Scientist: The target is an acylphosphatase from Lactobacillaceae: MITNEIIVHGLVQGVGFRFMTKLVADQLHVFGTVENLANGDVRIVAQADSETMTHFLTKIKASPSPSGHVETMQVRELTDVQPLHSFRVTG

The starting binder is an antibody Fv, numbered sequentially along each chain: VH: EVKLEESGGGLVQPGGSMKLSCVASGFDFSKYFMNWVRQSPEKGLEWVAEIRTKLQNYGTHYAESVKGRFTISRDDSKSSVYLQMNNLRPEDTGIYYCTRQEDDLLLYWGQGTLVTVSA VL: DIVLTQSPASLAVSLGQRATISCRASESVEFGGFNLLNWFQQKPGQPPKLLIYSAKYLLSGVPARFSGSGSGTDFSLNIHPMEEDDIAMYFCQQVLKFPPTFGGGTKLEIK

In silico complex, binder last:
């Protein structure tokens, strides 16, 4: 199980990005959170096995919403994260 | 409570102009895309225009049927969105709703304001 | 533009029975394994109210007697059991391609 923080930059707020991210996460059984940041970016915390994480990141990079566009995506592994059991939109 | 209240509708002759207003309350207006949707017996529900937030440079989009004639704008300090309608046609007749967009979902709608374009 | 065709235009259903409303899209509304088709209810004198998003997901607070199904171009809204509170107009909407478009509506009545 890997836990990553993903900072997504682009046309990603107000375009259904968080909503579709949750749907993709639930479909793939990825646990975590997604929230809008004040600077216009979206922050995702995702927990999954390595193979599932790769698939999830590919879906996010391509934008889960047809109205969205991902310019950059910064991925950082988090440590000391407890096991998660759901995916939620938090902000 | 989220509230949206439209105003400014009425009777206008073809070729005339009218400006609709929508005042929002109960939420942080500046963080949401806003839309106008109209409804008529002949054409049903039609999306008209969208205005985005400051973070998206107040970007605007229009239905092809109104492009060049209608202008959507917002004033975040007044929690208000506007629709300037010029060169009005009989087919613009309908109830105009102000809506708050939530992740491509139109969850909150005002009561609507009636626009009648008739000679 | 994606054209949504609803059928029937009007439907009368006895209390407790099943109401089925169809929506057909002129092209697929599928994106990333999800169907970007919504259902709205509009009661007389009121604005439309969202019931179902992405073809089958009920908005919070919507009664479980409502359900959505379908994929690609063919979709259905089901109400079972039919109740008096469900008398309304129902509209489908696609949000896959700009501009977002609505179906022509279906009037649902008690038989």
């Amino acid at each position: 199980m890997i836990t990553n923080e993903i900072i997504v930059h682009g046309l990603v707020q107000g375009v259904g990005f968080r909503f579709m991210t949750k749907l993709v996460a639930d479909q793939l059984h990825v646990f975590g959170t997604v929230e809008n940041l004040a600077n216009g970016d979206v922050r995702i915390v995702a927990q999954a096995d390595s193979e599932t994480m790769t698939h999830f990141l590919t879906k996010i990079k391509a934008s889960p919403s047809p109205s969205g566009h991902v310019e950059t995506m910064q991925v950082r592994e988090l440590t000391d994260v407890q096991p998660l059991h759901s995916f939620r939109v938090t902000g | 409570e989220v509230k949206l209240e439209e105003s400014g509708g009425g009777l206008v002759q073809p070729g005339g102009s009218m400006k609709l207003s929508c005042v929002a309350s109960g939420f942080d207006f500046s963080k949401y895309f806003m839309n106008w949707v109209r409804q008529s017996p002949e054409k049903g529900l039609e999306w008209v225009a969208e205005i985005r937030t400051k973070l998206q440079n107040y970007g605007t989009h229009y239905a092809e049927s109104v492009k060049g004639r209608f202008t959507i704008s917002r004033d975040d300090s007044k929690s208000s969105v506007y629709l300037q309608m010029n060169n009005l046609r009989p087919e613009d007749t309908g109830i105009y709703y102000c809506t708050r967009q939530e992740d491509d979902l139109l969850l909150y709608w005002g009561q609507g304001t009636l626009v009648t374009v008739s000679a | 533009d994606i054209v949504l065709t609803q059928s029937p235009a009007s439907l009368a259903v006895s209390l407790g029975q099943r109401a089925t409303i169809s929506c057909r899209a002129s092209e697929s509304v599928e994106f990333g394994g999800f169907n970007l088709l919504n259902w709205f209810q509009q009661k007389p004198g009121q604005p439309p109210k969202l019931l179902i998003y992405s073809a089958k997901y009920l908005l919070s607070g919507v009664p479980a007697r409502f359900s959505g199904s379908g994929s690609g171009t063919d979709f259905s809204l089901n109400i079972h059991p039919m109740e008096e509170d469900d008398i309304a107009m129902y509209f489908c909407q696609q949000v896959l391609k700009f501009p977002p478009t609505f179906g022509g509506g279906t009037k649902l009545e008690i038989k």

How does it sit?

Colleague: Heavy-chain Phe33, Gln101, Asp103 and Asp104 meet the target's Gly14–Gly16 loop, with Asp103 also forming a salt bridge to target Arg18. The light chain covers the target's helix from Phe19 to Gln27 and its Pro64–Pro66 loop. Every structure and outcome here is a computed prediction, not a laboratory measurement.

Scientist: What comes of heavy-chain Phe33 to Gly and Asp104 to Ser, with light-chain Phe34 to Tyr?

Colleague: Predicted binding is much weaker. The original side chains touch target Gly14, Val15 and Met20, among others, but the variant has no reliable placement, and no mutation can be singled out.

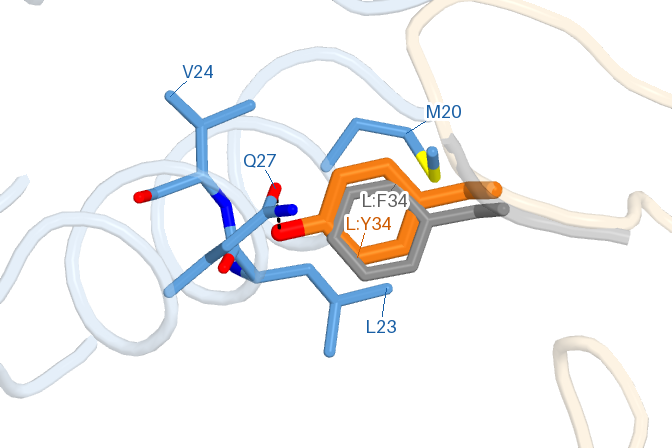
Light-chain Phe34 to Tyr beside target Met20, Leu23, Val24 and Gln27, with the old side chain gray, the new orange and the target blue. Only one of the repeated predictions is pictured each time, with dashes for its possible hydrogen bonds; a bond that most other predictions lack is treated as absent in the text.

Scientist: And heavy-chain Phe33 to Pro, Arg52 to Phe and Leu55 to Met?

Colleague: Again, much weaker predicted binding, with an uncertain pose. Proline removes the ring lying on target Gly14 and might strain the binder's backbone, though the other mutations could contribute.

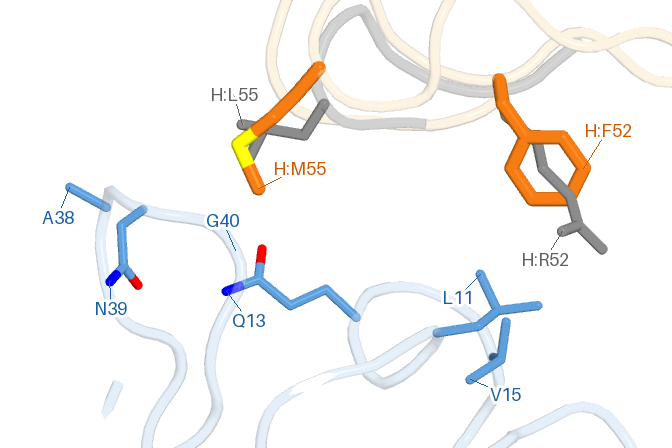
Heavy-chain Leu55 to Met and Arg52 to Phe, overlaid on the earlier pose near target Leu11 and Asn39.

Scientist: What about light-chain Phe31 to Ala, Phe34 to Tyr and Tyr53 to Trp?

Colleague: Binding is predicted to be far weaker. The rings covering target Pro64–Pro66, Met20 and Phe19 all change together, and no trustworthy pose remains to show which matters.

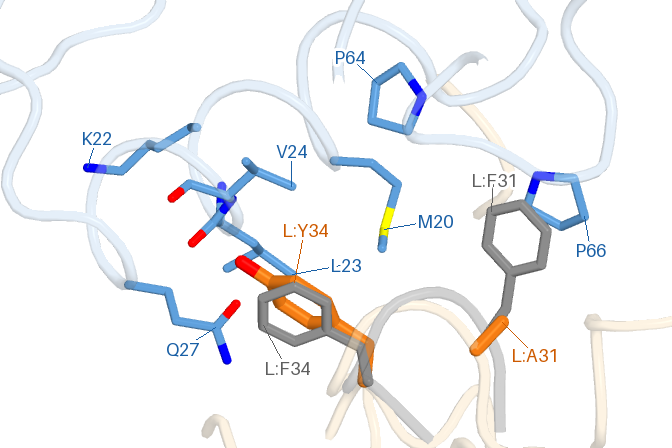
Light-chain Phe34 to Tyr and Phe31 to Ala, overlaid on the earlier pose near target Met20, Leu23 and Pro66.

Scientist: Heavy-chain Gln101 to Ile, alone?

Colleague: Predicted binding is stronger, so this becomes the working design. The contacts don't explain it: a hydrogen bond to target Gly14's backbone disappears, isoleucine finds no lasting target partner, and heavy-chain Asp103 stops packing against target Phe19.

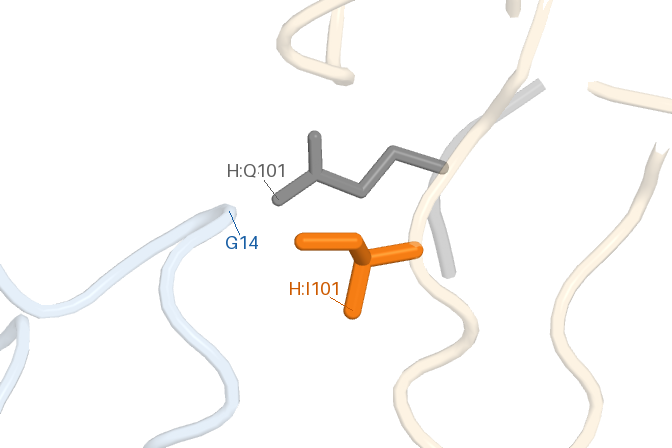
Heavy-chain Gln101 to Ile beside target Gly14.

Scientist: From there, heavy-chain Leu55 to Ala?

Colleague: Modelled binding weakens, and leucine stays. It grazes target Gln13, Ala38, Asn39 and Gly40, while alanine reaches only Asn39 and Gly40. Those faint contacts may help in this setting.

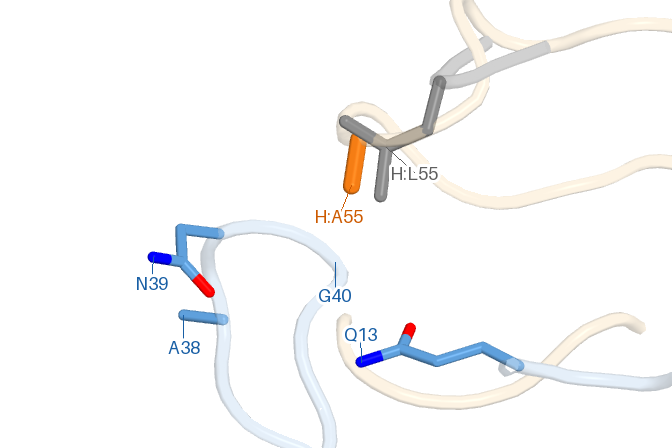
Heavy-chain Leu55 to Ala near target Gln13 and Ala38–Gly40.

Scientist: And light-chain Leu36 to Ala?

Colleague: Predicted binding is essentially unchanged, and the mutation isn't kept. Alanine loses target Met20 and only brushes Pro66, perhaps offset by a new hydrogen bond from heavy-chain Asp103 to target Val15's backbone.

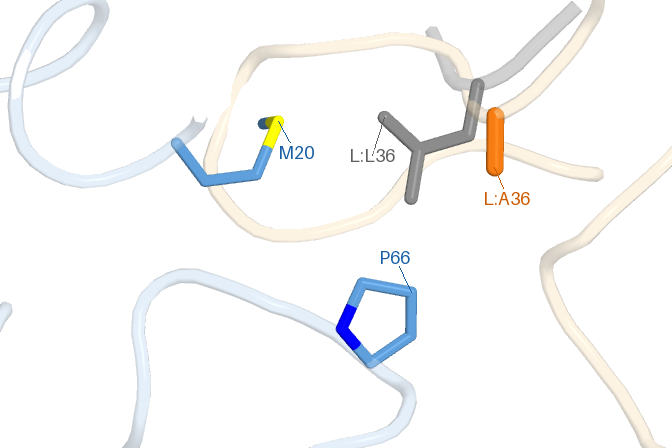
Light-chain Leu36 to Ala beside target Met20 and Pro66.

Scientist: What does heavy-chain Gln56 to Tyr do alongside light-chain Phe31 to Tyr?

Colleague: The pair strengthens predicted binding and joins the working design. Heavy-chain Tyr56 still rests on target Leu11 and adds hydrogen bonds to the backbone of Gly10 and Gln13. Light-chain Tyr31 still covers target Pro64–Pro66 and now bonds to Ser63's backbone. Tyrosine plausibly suits these loops by offering both a ring and a hydroxyl, but neither mutation is isolated.

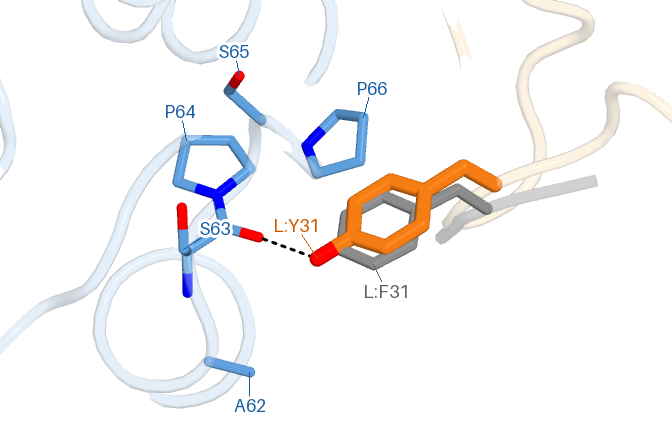
Light-chain Phe31 to Tyr against target Ala62–Pro66.

Scientist: Next, heavy-chain Leu55 to Lys?

Colleague: Computed binding is much weaker. Contact shifts from target Asn39 to Gly40, and a long, charged side chain may be hard to accommodate against that turn.

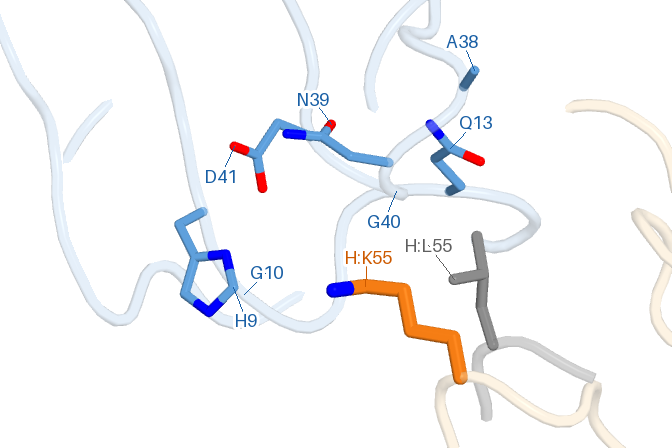
Heavy-chain Leu55 to Lys near target Asn39, Gly40 and Asp41.

Scientist: Heavy-chain Phe33 to Glu and Leu105 to Trp, with light-chain Tyr53 to Ser?

Colleague: That step gives weaker predicted binding. Heavy-chain Glu33 hardly reaches target Gly14, and light-chain Ser53 keeps target Phe19 but loses Leu23. Heavy-chain Trp105 stays on Phe19. Lost aromatic packing may outweigh a new hydrogen bond from heavy-chain Arg52 to target Gln13's backbone.

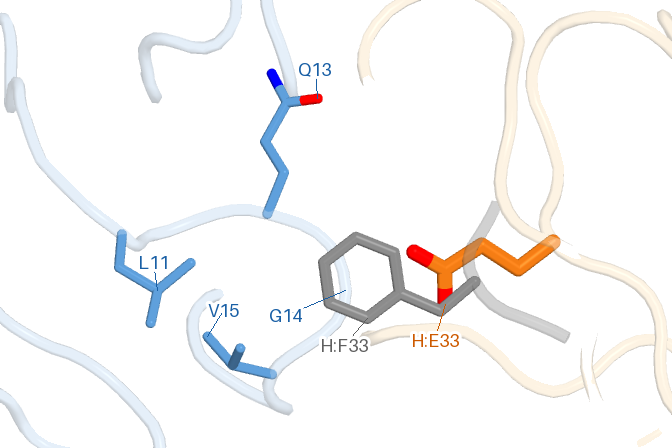
Heavy-chain Phe33 to Glu near target Gln13, Gly14 and Val15.

Scientist: How about heavy-chain Lys31 to Gln, with light-chain Ser54 to Thr and Leu96 to Lys?

Colleague: Binding is expected to be stronger, and all three carry forward. Light-chain Thr54 packs against target Leu23, which serine only grazed, while light-chain Lys96 loosens on target Pro66. Heavy-chain position 31 has no stable contact either way. Threonine's extra methyl may suit the hydrophobic helix, but the credit can't be divided.

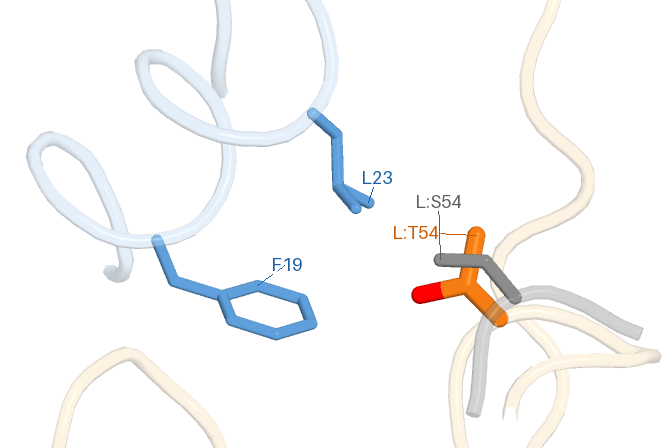
Light-chain Ser54 to Thr beside target Phe19 and Leu23.

Scientist: Then heavy-chain Arg52 to Trp and Asp104 to Thr, with light-chain Gly32 to Trp?

Colleague: Predicted binding weakens. Heavy-chain Trp52 retains target Leu11, heavy-chain Thr104 settles on target Val15, and light-chain Trp32 covers target Lys59 and Ala62. However, heavy-chain Glu102 loses its salt bridge to target Arg18, which may cost more than the packing gains.

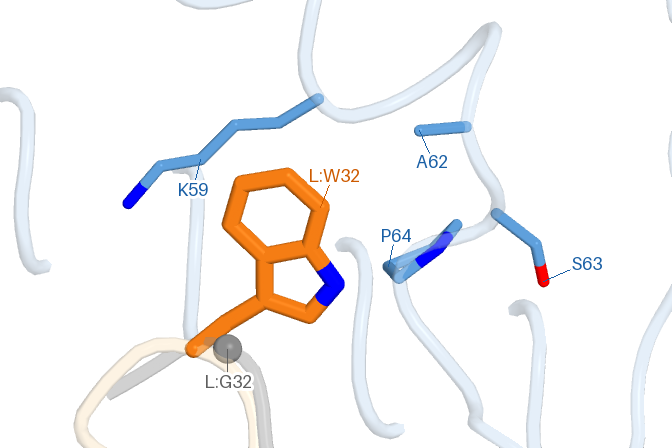
Light-chain Gly32 to Trp near target Lys59 and Ala62.

Scientist: Light-chain Phe34 to Tyr together with Tyr53 to Asn?

Colleague: Far weaker modelled binding. Light-chain Tyr34 bonds to target Leu23's backbone but gives up Val24 and Gln27. Target Phe19 also loses packing from light-chain position 53 and heavy-chain Asp103. Polar groups seem a poor trade for that coverage.

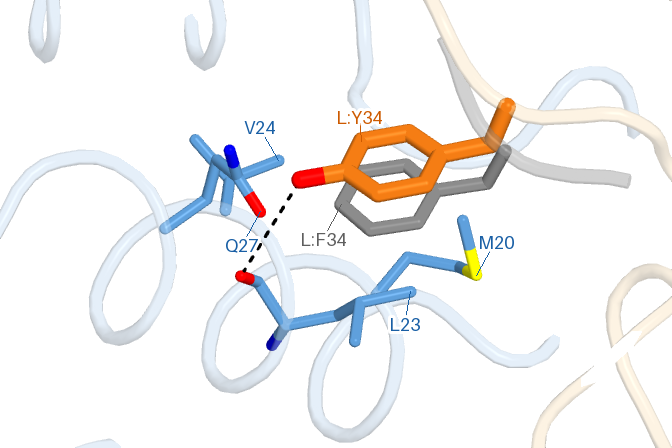
Light-chain Phe34 to Tyr against target Met20, Leu23, Val24 and Gln27.

Scientist: What does heavy-chain Leu55 to Ala do in the current working design?

Colleague: Here predicted binding is stronger, and alanine is kept. It holds target Asn39 as leucine did. Heavy-chain Gln31 gains target Ala38, heavy-chain Phe33 gains target Gln13, and heavy-chain Tyr56 bonds to target Val12's backbone, although heavy-chain Arg52 and light-chain Tyr53 lose packing. This mutation weakened predicted binding earlier, so context matters: perhaps the smaller residue now lets its tyrosine neighbor settle closer.

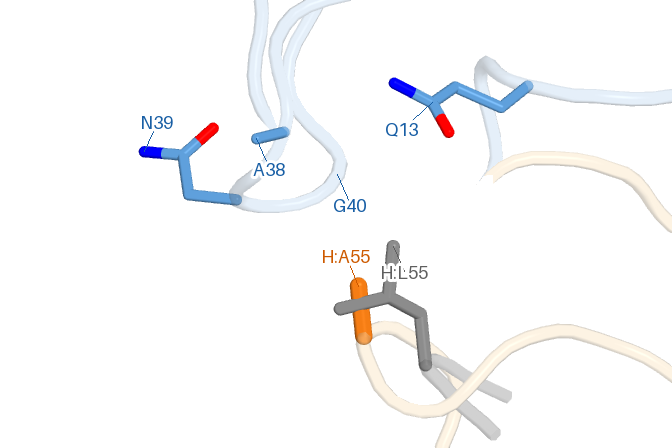
Heavy-chain Leu55 to Ala beside target Gln13 and Ala38–Gly40.

Scientist: And heavy-chain Arg52 to Leu, with light-chain Tyr31 to Ala and Leu36 to Phe?

Colleague: The prediction is much weaker binding. Light-chain Ala31 lets go of target Ser63–Pro66, a plausible cause, while light-chain Phe36 keeps target Met20 and Pro66. The heavy chain also loses contact with target Leu11 at position 52, and packing on Ala38, Asn39 and Phe19 elsewhere.

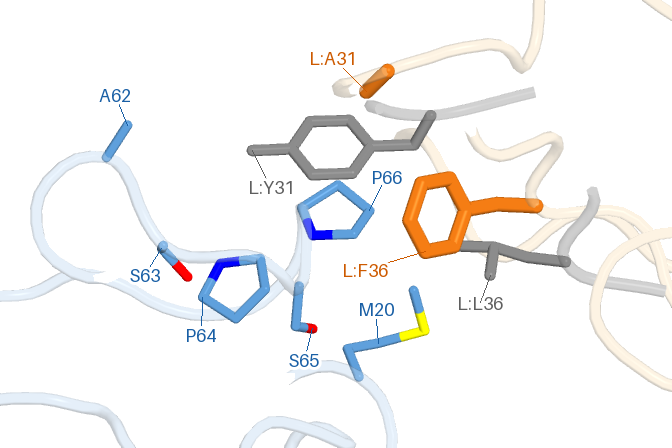
Light-chain Leu36 to Phe and Tyr31 to Ala near target Met20 and Ser63–Pro66.

Scientist: Heavy-chain Phe33 to Arg, Ile101 to Leu and Asp103 to Ser?

Colleague: Predicted binding is far weaker, with no dependable pose. In the working design, heavy-chain Asp103 hydrogen-bonds along the target's Gly16–Phe19 backbone. A carboxylate suits the exposed amides at a helix's start, and serine probably can't substitute, though the other mutations may share the blame.

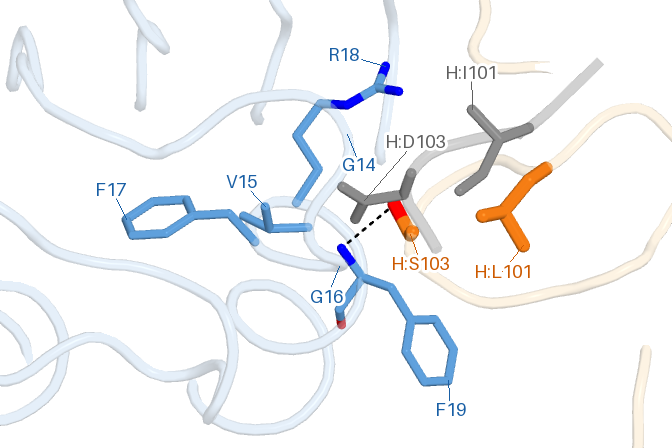
Heavy-chain Asp103 to Ser and Ile101 to Leu near target Gly14–Phe19.

Scientist: Light-chain Phe34 to Leu, by itself?

Colleague: That makes computed binding much weaker. Leucine keeps target Met20 and Leu23 but misses Val24. Heavy-chain contacts with target Asn39, Phe19 and Gly16 also slip, despite a gained salt bridge to Arg18. The ring's reach seems to matter beyond its hydrophobicity.

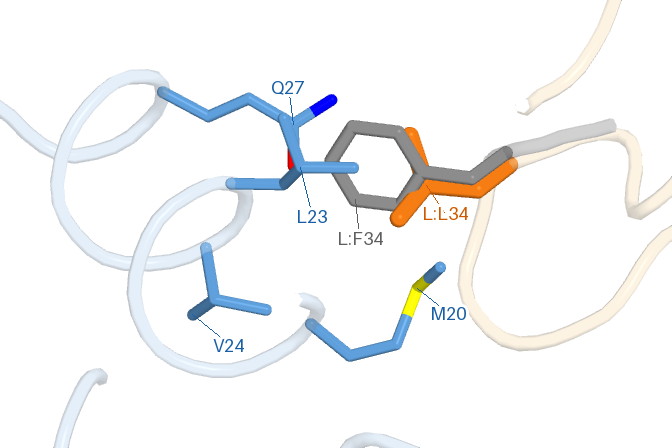
Light-chain Phe34 to Leu beside target Met20, Leu23 and Val24.

Scientist: Which design comes out best overall?

Colleague: The one carrying heavy-chain Lys31 to Gln, Leu55 to Ala, Gln56 to Tyr and Gln101 to Ile, plus light-chain Phe31 to Tyr, Ser54 to Thr and Leu96 to Lys. Its interface is confidently modelled, and its predicted binding is much stronger than at the start: VH: EVKLEESGGGLVQPGGSMKLSCVASGFDFSQYFMNWVRQSPEKGLEWVAEIRTKAYNYGTHYAESVKGRFTISRDDSKSSVYLQMNNLRPEDTGIYYCTRIEDDLLLYWGQGTLVTVSA VL: DIVLTQSPASLAVSLGQRATISCRASESVEYGGFNLLNWFQQKPGQPPKLLIYTAKYLLSGVPARFSGSGSGTDFSLNIHPMEEDDIAMYFCQQVKKFPPTFGGGTKLEIK

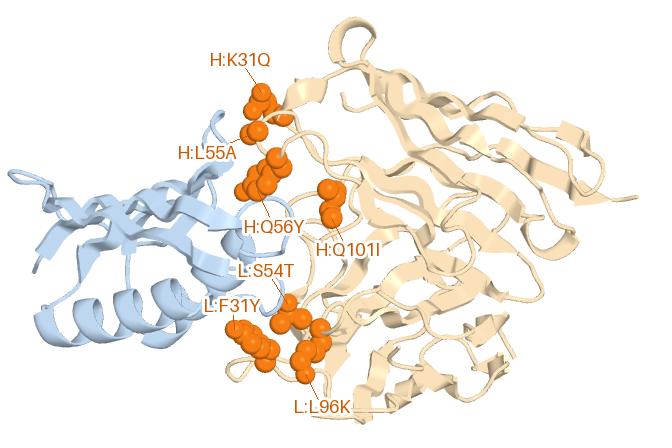
The final complex, with the target pale blue, the binder pale orange and side chains that differ from the start as orange spheres.

Scientist: So what does this target want from a binder?

Colleague: The predictions favor acidic residues where the target's helix begins: heavy-chain Asp103 against the Gly16–Phe19 backbone, and heavy-chain Glu102 paired with target Arg18. They favor tyrosines at heavy-chain 56 and light-chain 31, which pack while bonding to target backbone. The helix's hydrophobic face takes light-chain Phe34, supported by light-chain Thr54 and Tyr57. Alanine suits heavy-chain 55, but only in the later setting.

They disfavor lysine at heavy-chain 55 and leucine at light-chain 34. Replacing heavy-chain Phe33 or light-chain Tyr53, shrinking light-chain 31 to alanine, or putting tyrosine at light-chain 34 also looks risky, though those changes appear only alongside other mutations.